# Shaping an antibody to a DUF6455 domain

A phenylalanine projects from a helix at the heart of this binding site, with aspartates on one side and small hydrophobic residues on the other. The target is a DUF6455 domain-containing protein from Tranquillimonas alkanivorans, and the binder is an antibody Fv. All structures and binding effects here are predicted by computation, not measured.

Target sequence: MLGMSRYDRHAMLVNRMADTAGVDLGEALQRGRITPDDLSDLVFSCVACRDADACPKWLDDHAGRTVPAPGFCRNKPWFEARRAEVVADAPRDHGEER

Starting antibody: VH: QVQLQESGPGLVAPSQSLSITCTVSGFSLTYFAINWVRQPPGKGLEWLGMIYENGSTYYNSALKSRLSISKDNSKSQVFLKMNSLHTDDTARYYCAREKRATFDYWGQGTTVTVSS VL: DIVLTQSPASLSASVGETVTITCRASGNIEEVLAWYQQKQGKSPQLLVYYASLLADGVPSRFSGSGSGTQYSLKINSLQPDDFGSYYCQHPEGNITTFGGGTKLEIK

Numbering runs sequentially along each chain. Antibody residues are marked heavy or light, and all others belong to the target. Each mutant is built from and compared with the incumbent, the best design so far.

## Mutant 1

Problem: Light Tyr50, in CDR-L2, packs against Tyr7 and Phe44 and hydrogen-bonds to the Tyr7 backbone. What does light Tyr50Leu do?

Solution: Computed binding goes down sharply, and the starting design stays. No reliable pose emerges. Leucine is hydrophobic but lacks the broad ring and the hydroxyl, either of which may be needed here.

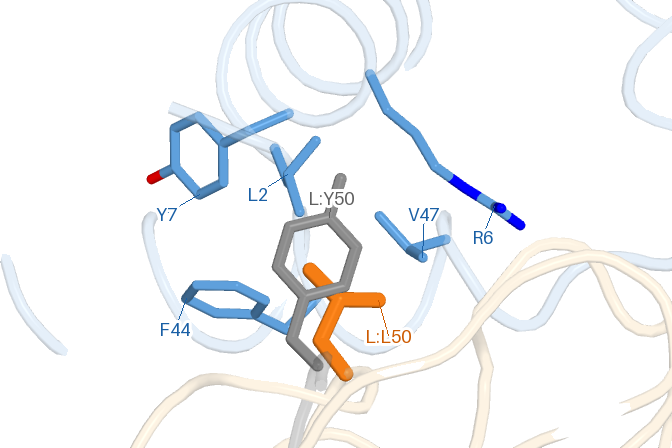
Light Tyr50Leu near target Arg6, Tyr7, Phe44 and Val47, with the old side chain gray, the new one orange and target residues blue. Throughout, dashed lines are the polar contacts of just the one model drawn; the text counts only contacts that most of the models share.

## Mutant 2

Problem: Light Pro91, in CDR-L3, rests on Ala48. How does light Pro91Leu compare?

Solution: It outperforms in silico and becomes the incumbent. Leucine still rests on Ala48, while heavy Lys99 stops packing against Asp41. The contacts do not explain the gain, though leucine may fit the small hydrophobic surface more closely.

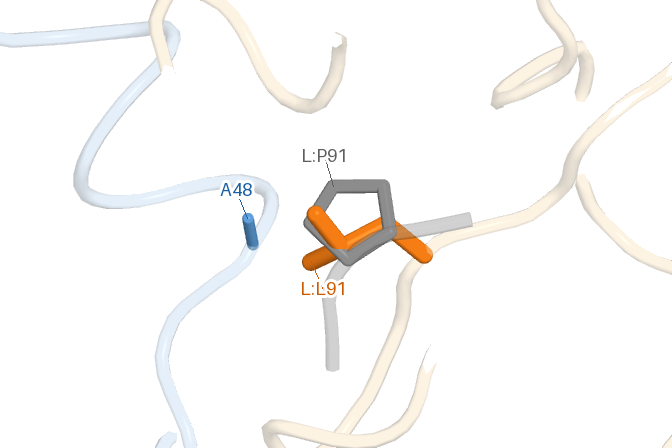
Light Pro91Leu beside target Ala48.

## Mutant 3

Problem: Heavy Lys99, in CDR-H3, forms a salt bridge with Asp41. What follows from heavy Lys99Phe?

Solution: The mutant is far inferior by the score, and its placement on the target is uncertain. Phenylalanine cannot pair with a carboxylate, so it probably leaves Asp41 facing a nonpolar ring with no compensating charge.

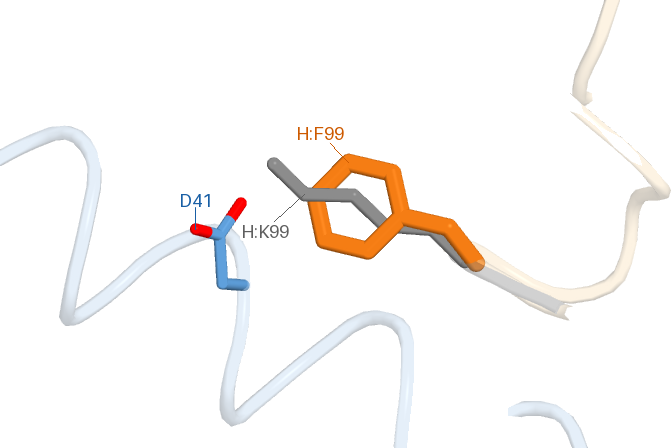
Heavy Lys99Phe beside target Asp41.

## Mutant 4

Problem: Light Tyr49, a framework residue, packs against Phe44. How does light Tyr49Arg fare?

Solution: It underperforms badly in silico, with no dependable pose. A flexible, charged side chain is presumably a poor replacement for an aromatic wall beside Phe44. Framework residues can evidently matter as much as loop residues.

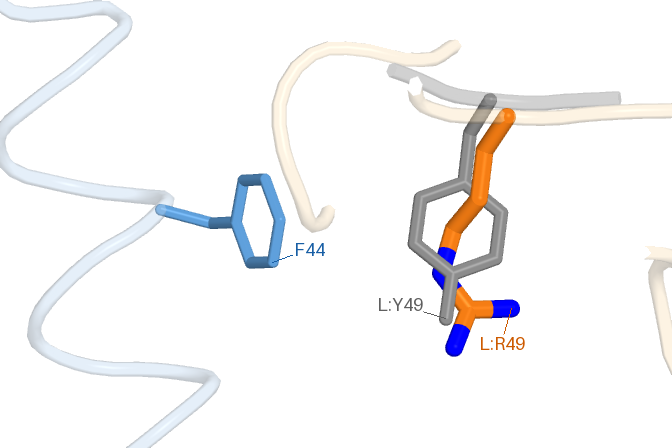
Light Tyr49Arg beside target Phe44.

## Mutant 5

Problem: Light Leu53, in CDR-L2, only grazes Phe44 in the incumbent. What is the effect of light Leu53Ala?

Solution: Computed binding goes down steeply, and the model cannot settle on a complex. So faint a contact hardly explains the loss. Leucine may complete the hydrophobic enclosure of Phe44 or support neighbouring antibody side chains.

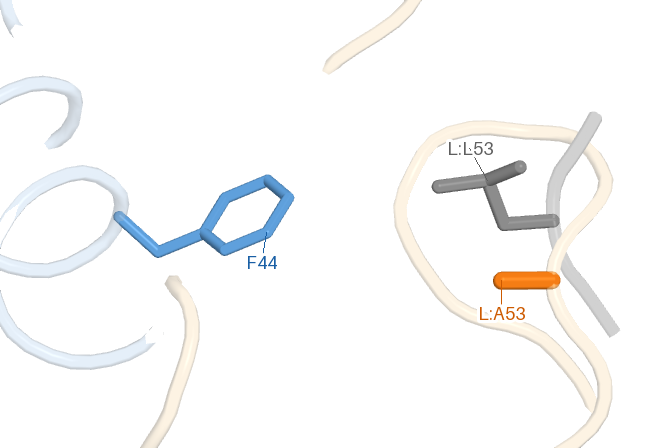
Light Leu53Ala beside target Phe44.

## Mutant 6

Problem: Light Tyr50 contacts Tyr7 and Phe44, and light Leu91 lies on Ala48. What happens with light Tyr50Leu/Leu91Ile?

Solution: The pair is much inferior by the score and yields no trustworthy pose. Light Tyr50Leu already did similar damage alone, so it is the likely cause. The isoleucine offers no rescue, but its own effect cannot be read.

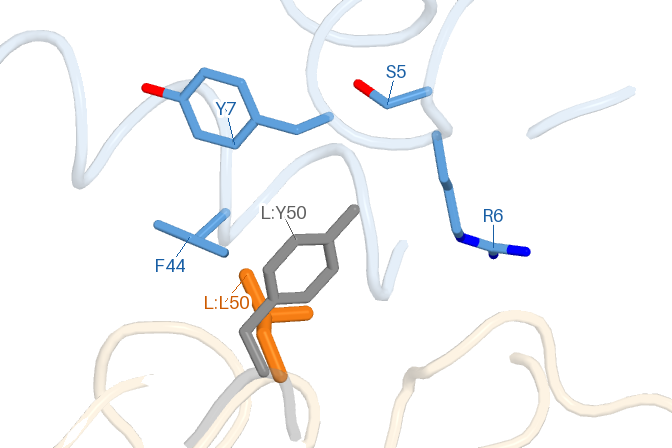
Light Tyr50Leu near target Arg6, Tyr7 and Phe44, with the mutant laid onto the earlier pose.

## Mutant 7

Problem: Light Glu30, in CDR-L1, packs on Arg6 and forms salt bridges with Arg6 and Arg9. How does light Glu30Asp compare?

Solution: It underperforms in silico. Aspartate packs on Arg6 and hydrogen-bonds to it through the antibody backbone, but the salt bridges disappear. The pose shifts, with heavy Tyr52 trading Arg74 for Pro77 and light Val32 leaving Arg6. The shorter side chain may meet Arg6 only at some cost to the wider fit.

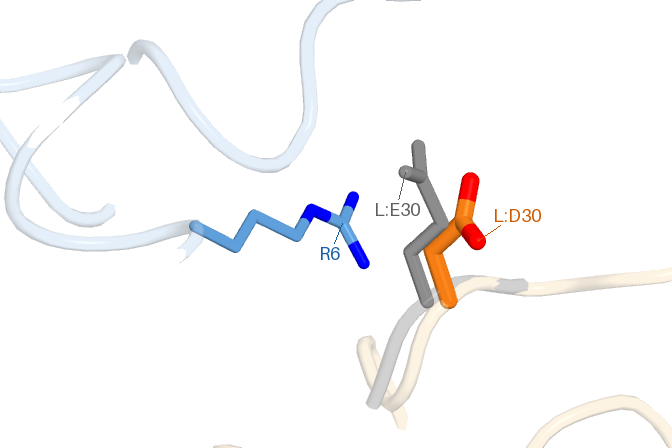
Light Glu30Asp beside target Arg6, with the old binder laid onto the new pose.

## Mutant 8

Problem: Heavy Tyr52, in CDR-H2, packs on Arg50 and Arg74 and hydrogen-bonds to the Arg50 backbone. What does heavy Tyr52Trp do?

Solution: Computed binding goes up, making this the incumbent. Tryptophan gives up Arg50 and spans Arg74 and Pro77, both good partners for a broad aromatic face. The pose shifts: heavy Thr30 gains hydrogen bonds to Arg82 and heavy Tyr31 bonds to the Arg33 backbone, while light Glu30 loses Arg9. The benefit may come from this reseating as well as from the larger ring.

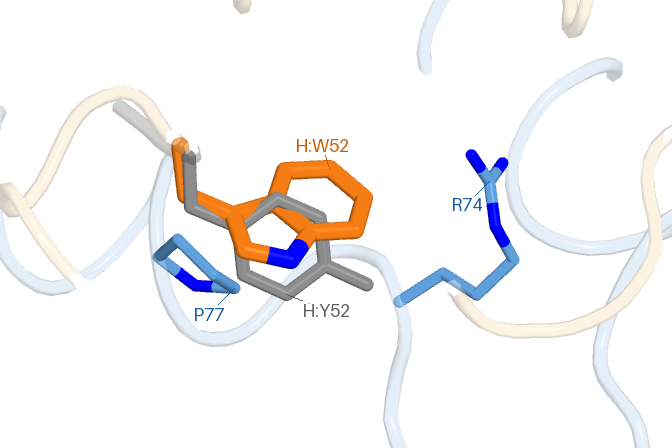
Heavy Tyr52Trp beside target Arg74 and Pro77, with the old binder laid onto the new pose.

## Mutant 9

Problem: Heavy Tyr31, in CDR-H1, packs on Trp78 and Arg82 and bonds to the Arg33 backbone. Heavy Lys99 now forms salt bridges with Asp37 and Asp41. How does heavy Tyr31Ser/Lys99Ser fare?

Solution: By the score, it is greatly inferior. Heavy Ser31 only brushes Trp78 and Arg82, and heavy Ser99 offers Asp41 a hydrogen bond without a charge. Lost packing and lost charge pairing could each contribute, and this mutant alone cannot separate them.

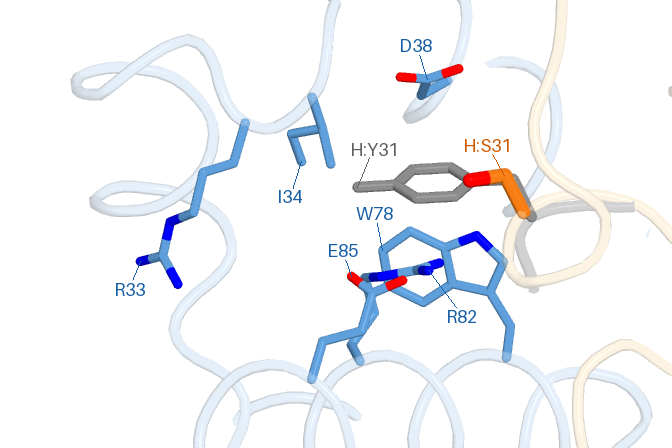
Heavy Tyr31Ser near target Arg33, Trp78 and Arg82.

## Mutant 10

Problem: The incumbent's heavy Tyr31 contacts Arg33, Trp78 and Arg82. What does heavy Tyr31Ser do by itself?

Solution: Computed binding goes down, though less than with the pair. Serine makes no lasting contact, the pose shifts, and heavy Thr30 and Glu53 lose Arg82 and Trp78 respectively. The ring probably steadies this whole edge. The comparison also suggests that heavy Lys99Ser added to the previous loss.

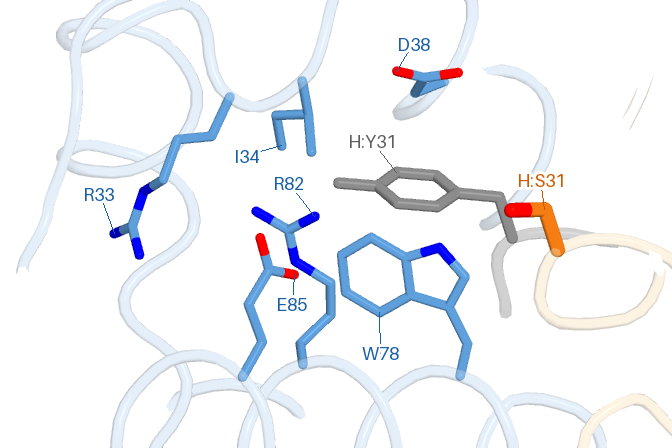
Heavy Tyr31Ser alone, near target Arg33, Trp78 and Arg82.

## Mutant 11

Problem: Light Gly93, in CDR-L3, uses its backbone to hydrogen-bond with Arg74 and the Ala48 backbone. What follows from light Gly93Trp?

Solution: The mutant underperforms in silico. Tryptophan keeps the Ala48 bond and packs on Cys49, but the Arg74 bond goes. Heavy Thr30 and Tyr31 also lose their hydrogen bonds to Arg82 and Arg33. The added bulk seems to disturb more than its new packing repays.

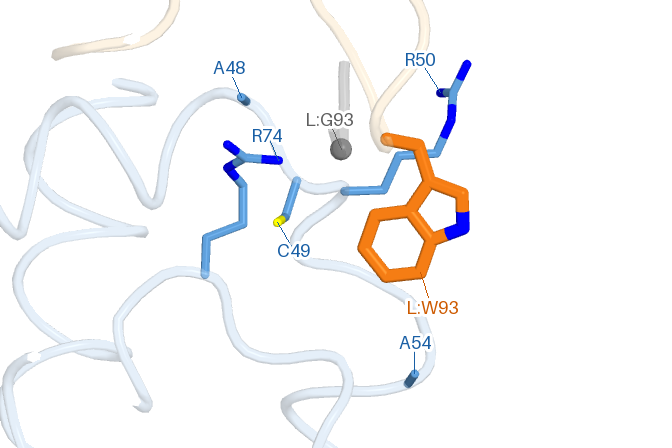
Light Gly93Trp near target Ala48, Cys49, Arg50 and Arg74.

## Mutant 12

Problem: Light Glu30 now holds Arg6 through a salt bridge and a backbone hydrogen bond. How does light Glu30His compare?

Solution: It is superior by the score and takes over as incumbent. Histidine simply packs on Arg6. Light Glu31 also loses its salt bridge to Arg6, while light Val32 gains packing on Val47. Since aspartate fared worse here and histidine better, shape and packing may count for more than negative charge.

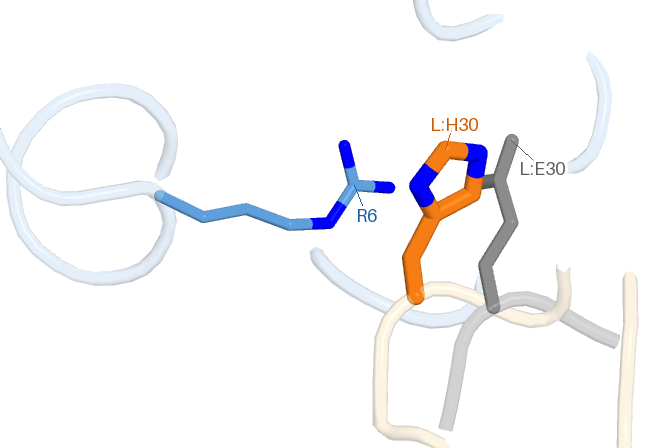
Light Glu30His beside target Arg6.

## Mutant 13

Problem: Heavy Phe32, in CDR-H1, has no persistent target contact, and light Ile95, in CDR-L3, just grazes Arg50. What happens with heavy Phe32Lys and light Ile95Val together?

Solution: The mutant outperforms in silico, and both substitutions are carried forward. Heavy Lys32 forms salt bridges with Asp38 and Asp41, while light Val95 has no steady contact. Heavy Arg100 exchanges its Asp41 salt bridge for a backbone hydrogen bond. Extra positive charge at the acidic patch is a plausible explanation, but neither substitution is tested alone.

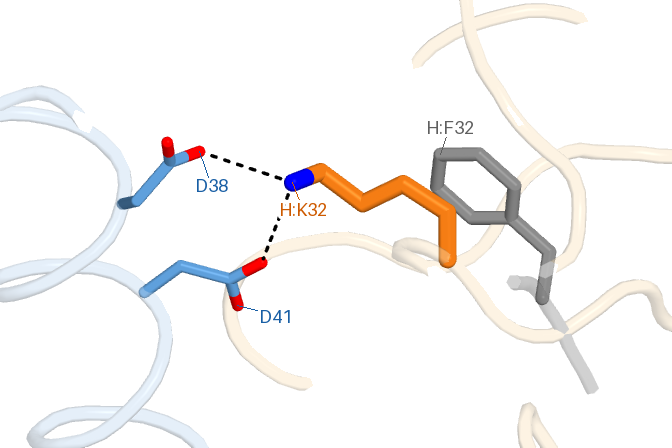
Heavy Phe32Lys beside target Asp38 and Asp41.

## Mutant 14

Problem: Light Glu92, in CDR-L3, packs against Arg50 in the incumbent. What is the effect of light Glu92Leu?

Solution: Computed binding is essentially unchanged, so the incumbent stays. Leucine packs on Arg50 too, although light Tyr50 loses touch with Val47. The glutamate was not forming a salt bridge in this design, which may explain why its charge is dispensable.

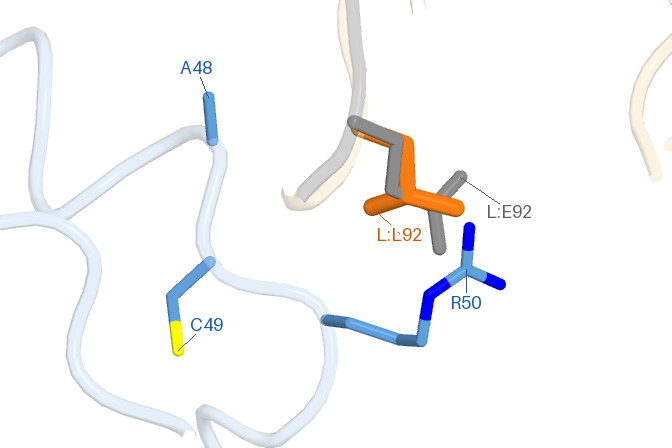
Light Glu92Leu near target Ala48, Cys49 and Arg50.

## Mutant 15

Problem: Heavy Asn54, in CDR-H2, packs on Pro77 and hydrogen-bonds to Glu80, while light Leu53 packs on Phe44. How does heavy Asn54Thr with light Leu53Ile fare?

Solution: The combination is inferior by the score. Both new residues keep the packing, but threonine misses Glu80. Heavy Thr30 also loses a hydrogen bond to Arg82, and heavy Tyr31 leaves Trp78. These losses point toward the heavy substitution, without clearing the light one.

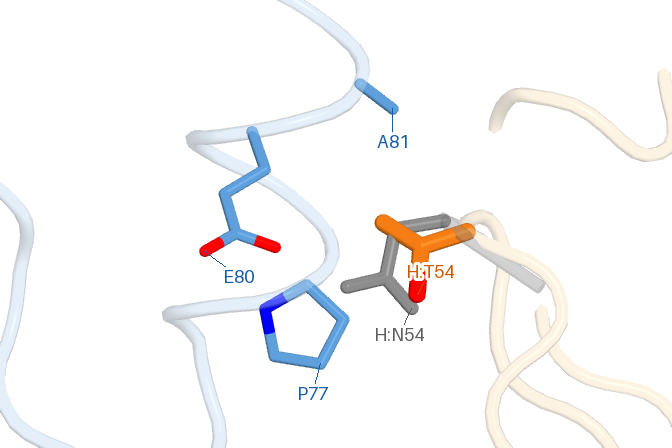
Heavy Asn54Thr near target Pro77, Glu80 and Ala81.

## Mutant 16

Problem: Heavy Glu53, in CDR-H2, packs against Trp78. What does heavy Glu53Trp do?

Solution: Computed binding goes down a long way. The new ring lies on Lys76 and Pro77 instead of Trp78, and heavy Thr30 and Tyr31 lose their hydrogen bonds to Arg82 and Arg33. It probably cannot fit the glutamate's place and so displaces CDR-H1.

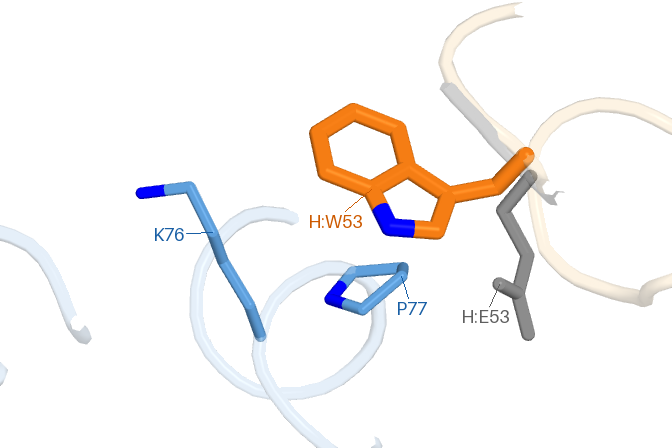
Heavy Glu53Trp beside target Lys76 and Pro77, with the old binder laid onto the new pose.

## Mutant 17

Problem: With heavy Glu53 still resting on Trp78 in the incumbent, how does heavy Glu53Tyr compare?

Solution: It too underperforms heavily in silico. Tyrosine packs on Pro77, and the same CDR-H1 hydrogen bonds vanish. Aromatic bulk appears unwelcome here, though both substitutions also remove a negative charge that could matter.

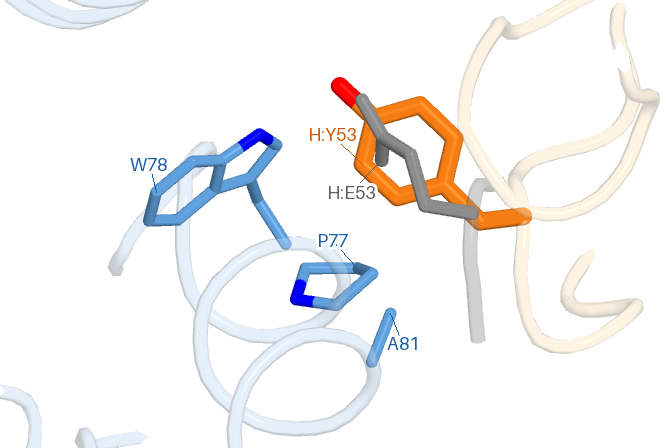
Heavy Glu53Tyr near target Pro77, Trp78 and Ala81.

## Mutant 18

Problem: Heavy Tyr31 bonds to the Arg33 backbone and packs on Trp78 and Arg82. What follows from heavy Tyr31Lys?

Solution: The mutant is far inferior by the score. Lysine keeps the Arg33 hydrogen bond but loses the packing. As with serine, the missing ring is a likely cause, and positive charge near Arg33 and Arg82 may deepen the loss.

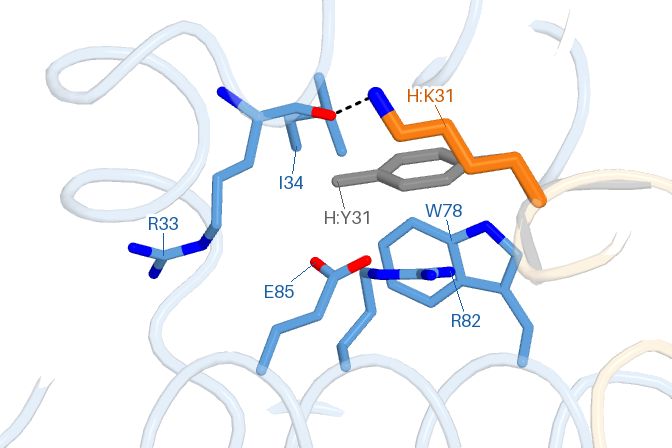
Heavy Tyr31Lys near target Arg33, Trp78 and Arg82.

## What the target wants

The best design is mutant 13, which carries heavy Phe32Lys/Tyr52Trp and light Glu30His/Pro91Leu/Ile95Val. It far outperforms the starting antibody in silico, and its interface is predicted with confidence.

Final antibody: VH: QVQLQESGPGLVAPSQSLSITCTVSGFSLTYKAINWVRQPPGKGLEWLGMIWENGSTYYNSALKSRLSISKDNSKSQVFLKMNSLHTDDTARYYCAREKRATFDYWGQGTTVTVSS VL: DIVLTQSPASLSASVGETVTITCRASGNIHEVLAWYQQKQGKSPQLLVYYASLLADGVPSRFSGSGSGTQYSLKINSLQPDDFGSYYCQHLEGNVTTFGGGTKLEIK

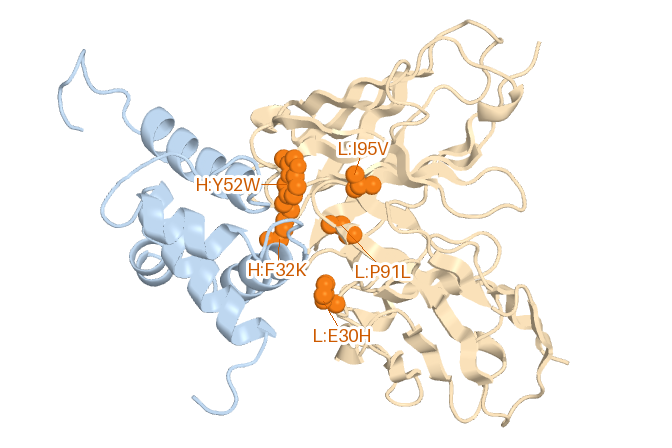
The final complex, with the target pale blue, the binder pale orange and side chains that differ from the start as orange spheres.

The predictions favor an aromatic, hydrophobic enclosure for Phe44, supplied by light Tyr49, Tyr50 and Leu53, with light Val32 covering Val47 and Ala48. The neighbouring Asp37, Asp38 and Asp41 suit long, positive side chains, here heavy Lys32, Lys99 and Arg100.

Elsewhere they favor well-placed rings: heavy Trp52 across Arg74 and Pro77, heavy Tyr31 against Trp78 and Arg82, and light His30 on Arg6. Polar support comes from heavy Thr30 at Arg82, heavy Asn54 at Glu80, and heavy Glu98 and the light Gly93 backbone at Arg74. Leucine is preferred to proline at light 91, while light 92 accepts glutamate or leucine.

The models discourage opening the enclosure around Phe44, removing the charge at heavy 99 or the ring at heavy 31, and shortening light 30 to aspartate. They also disfavor large aromatics at heavy 53 and light 93, where new packing comes with the loss of the CDR-H1 hydrogen bonds to Arg33 and Arg82.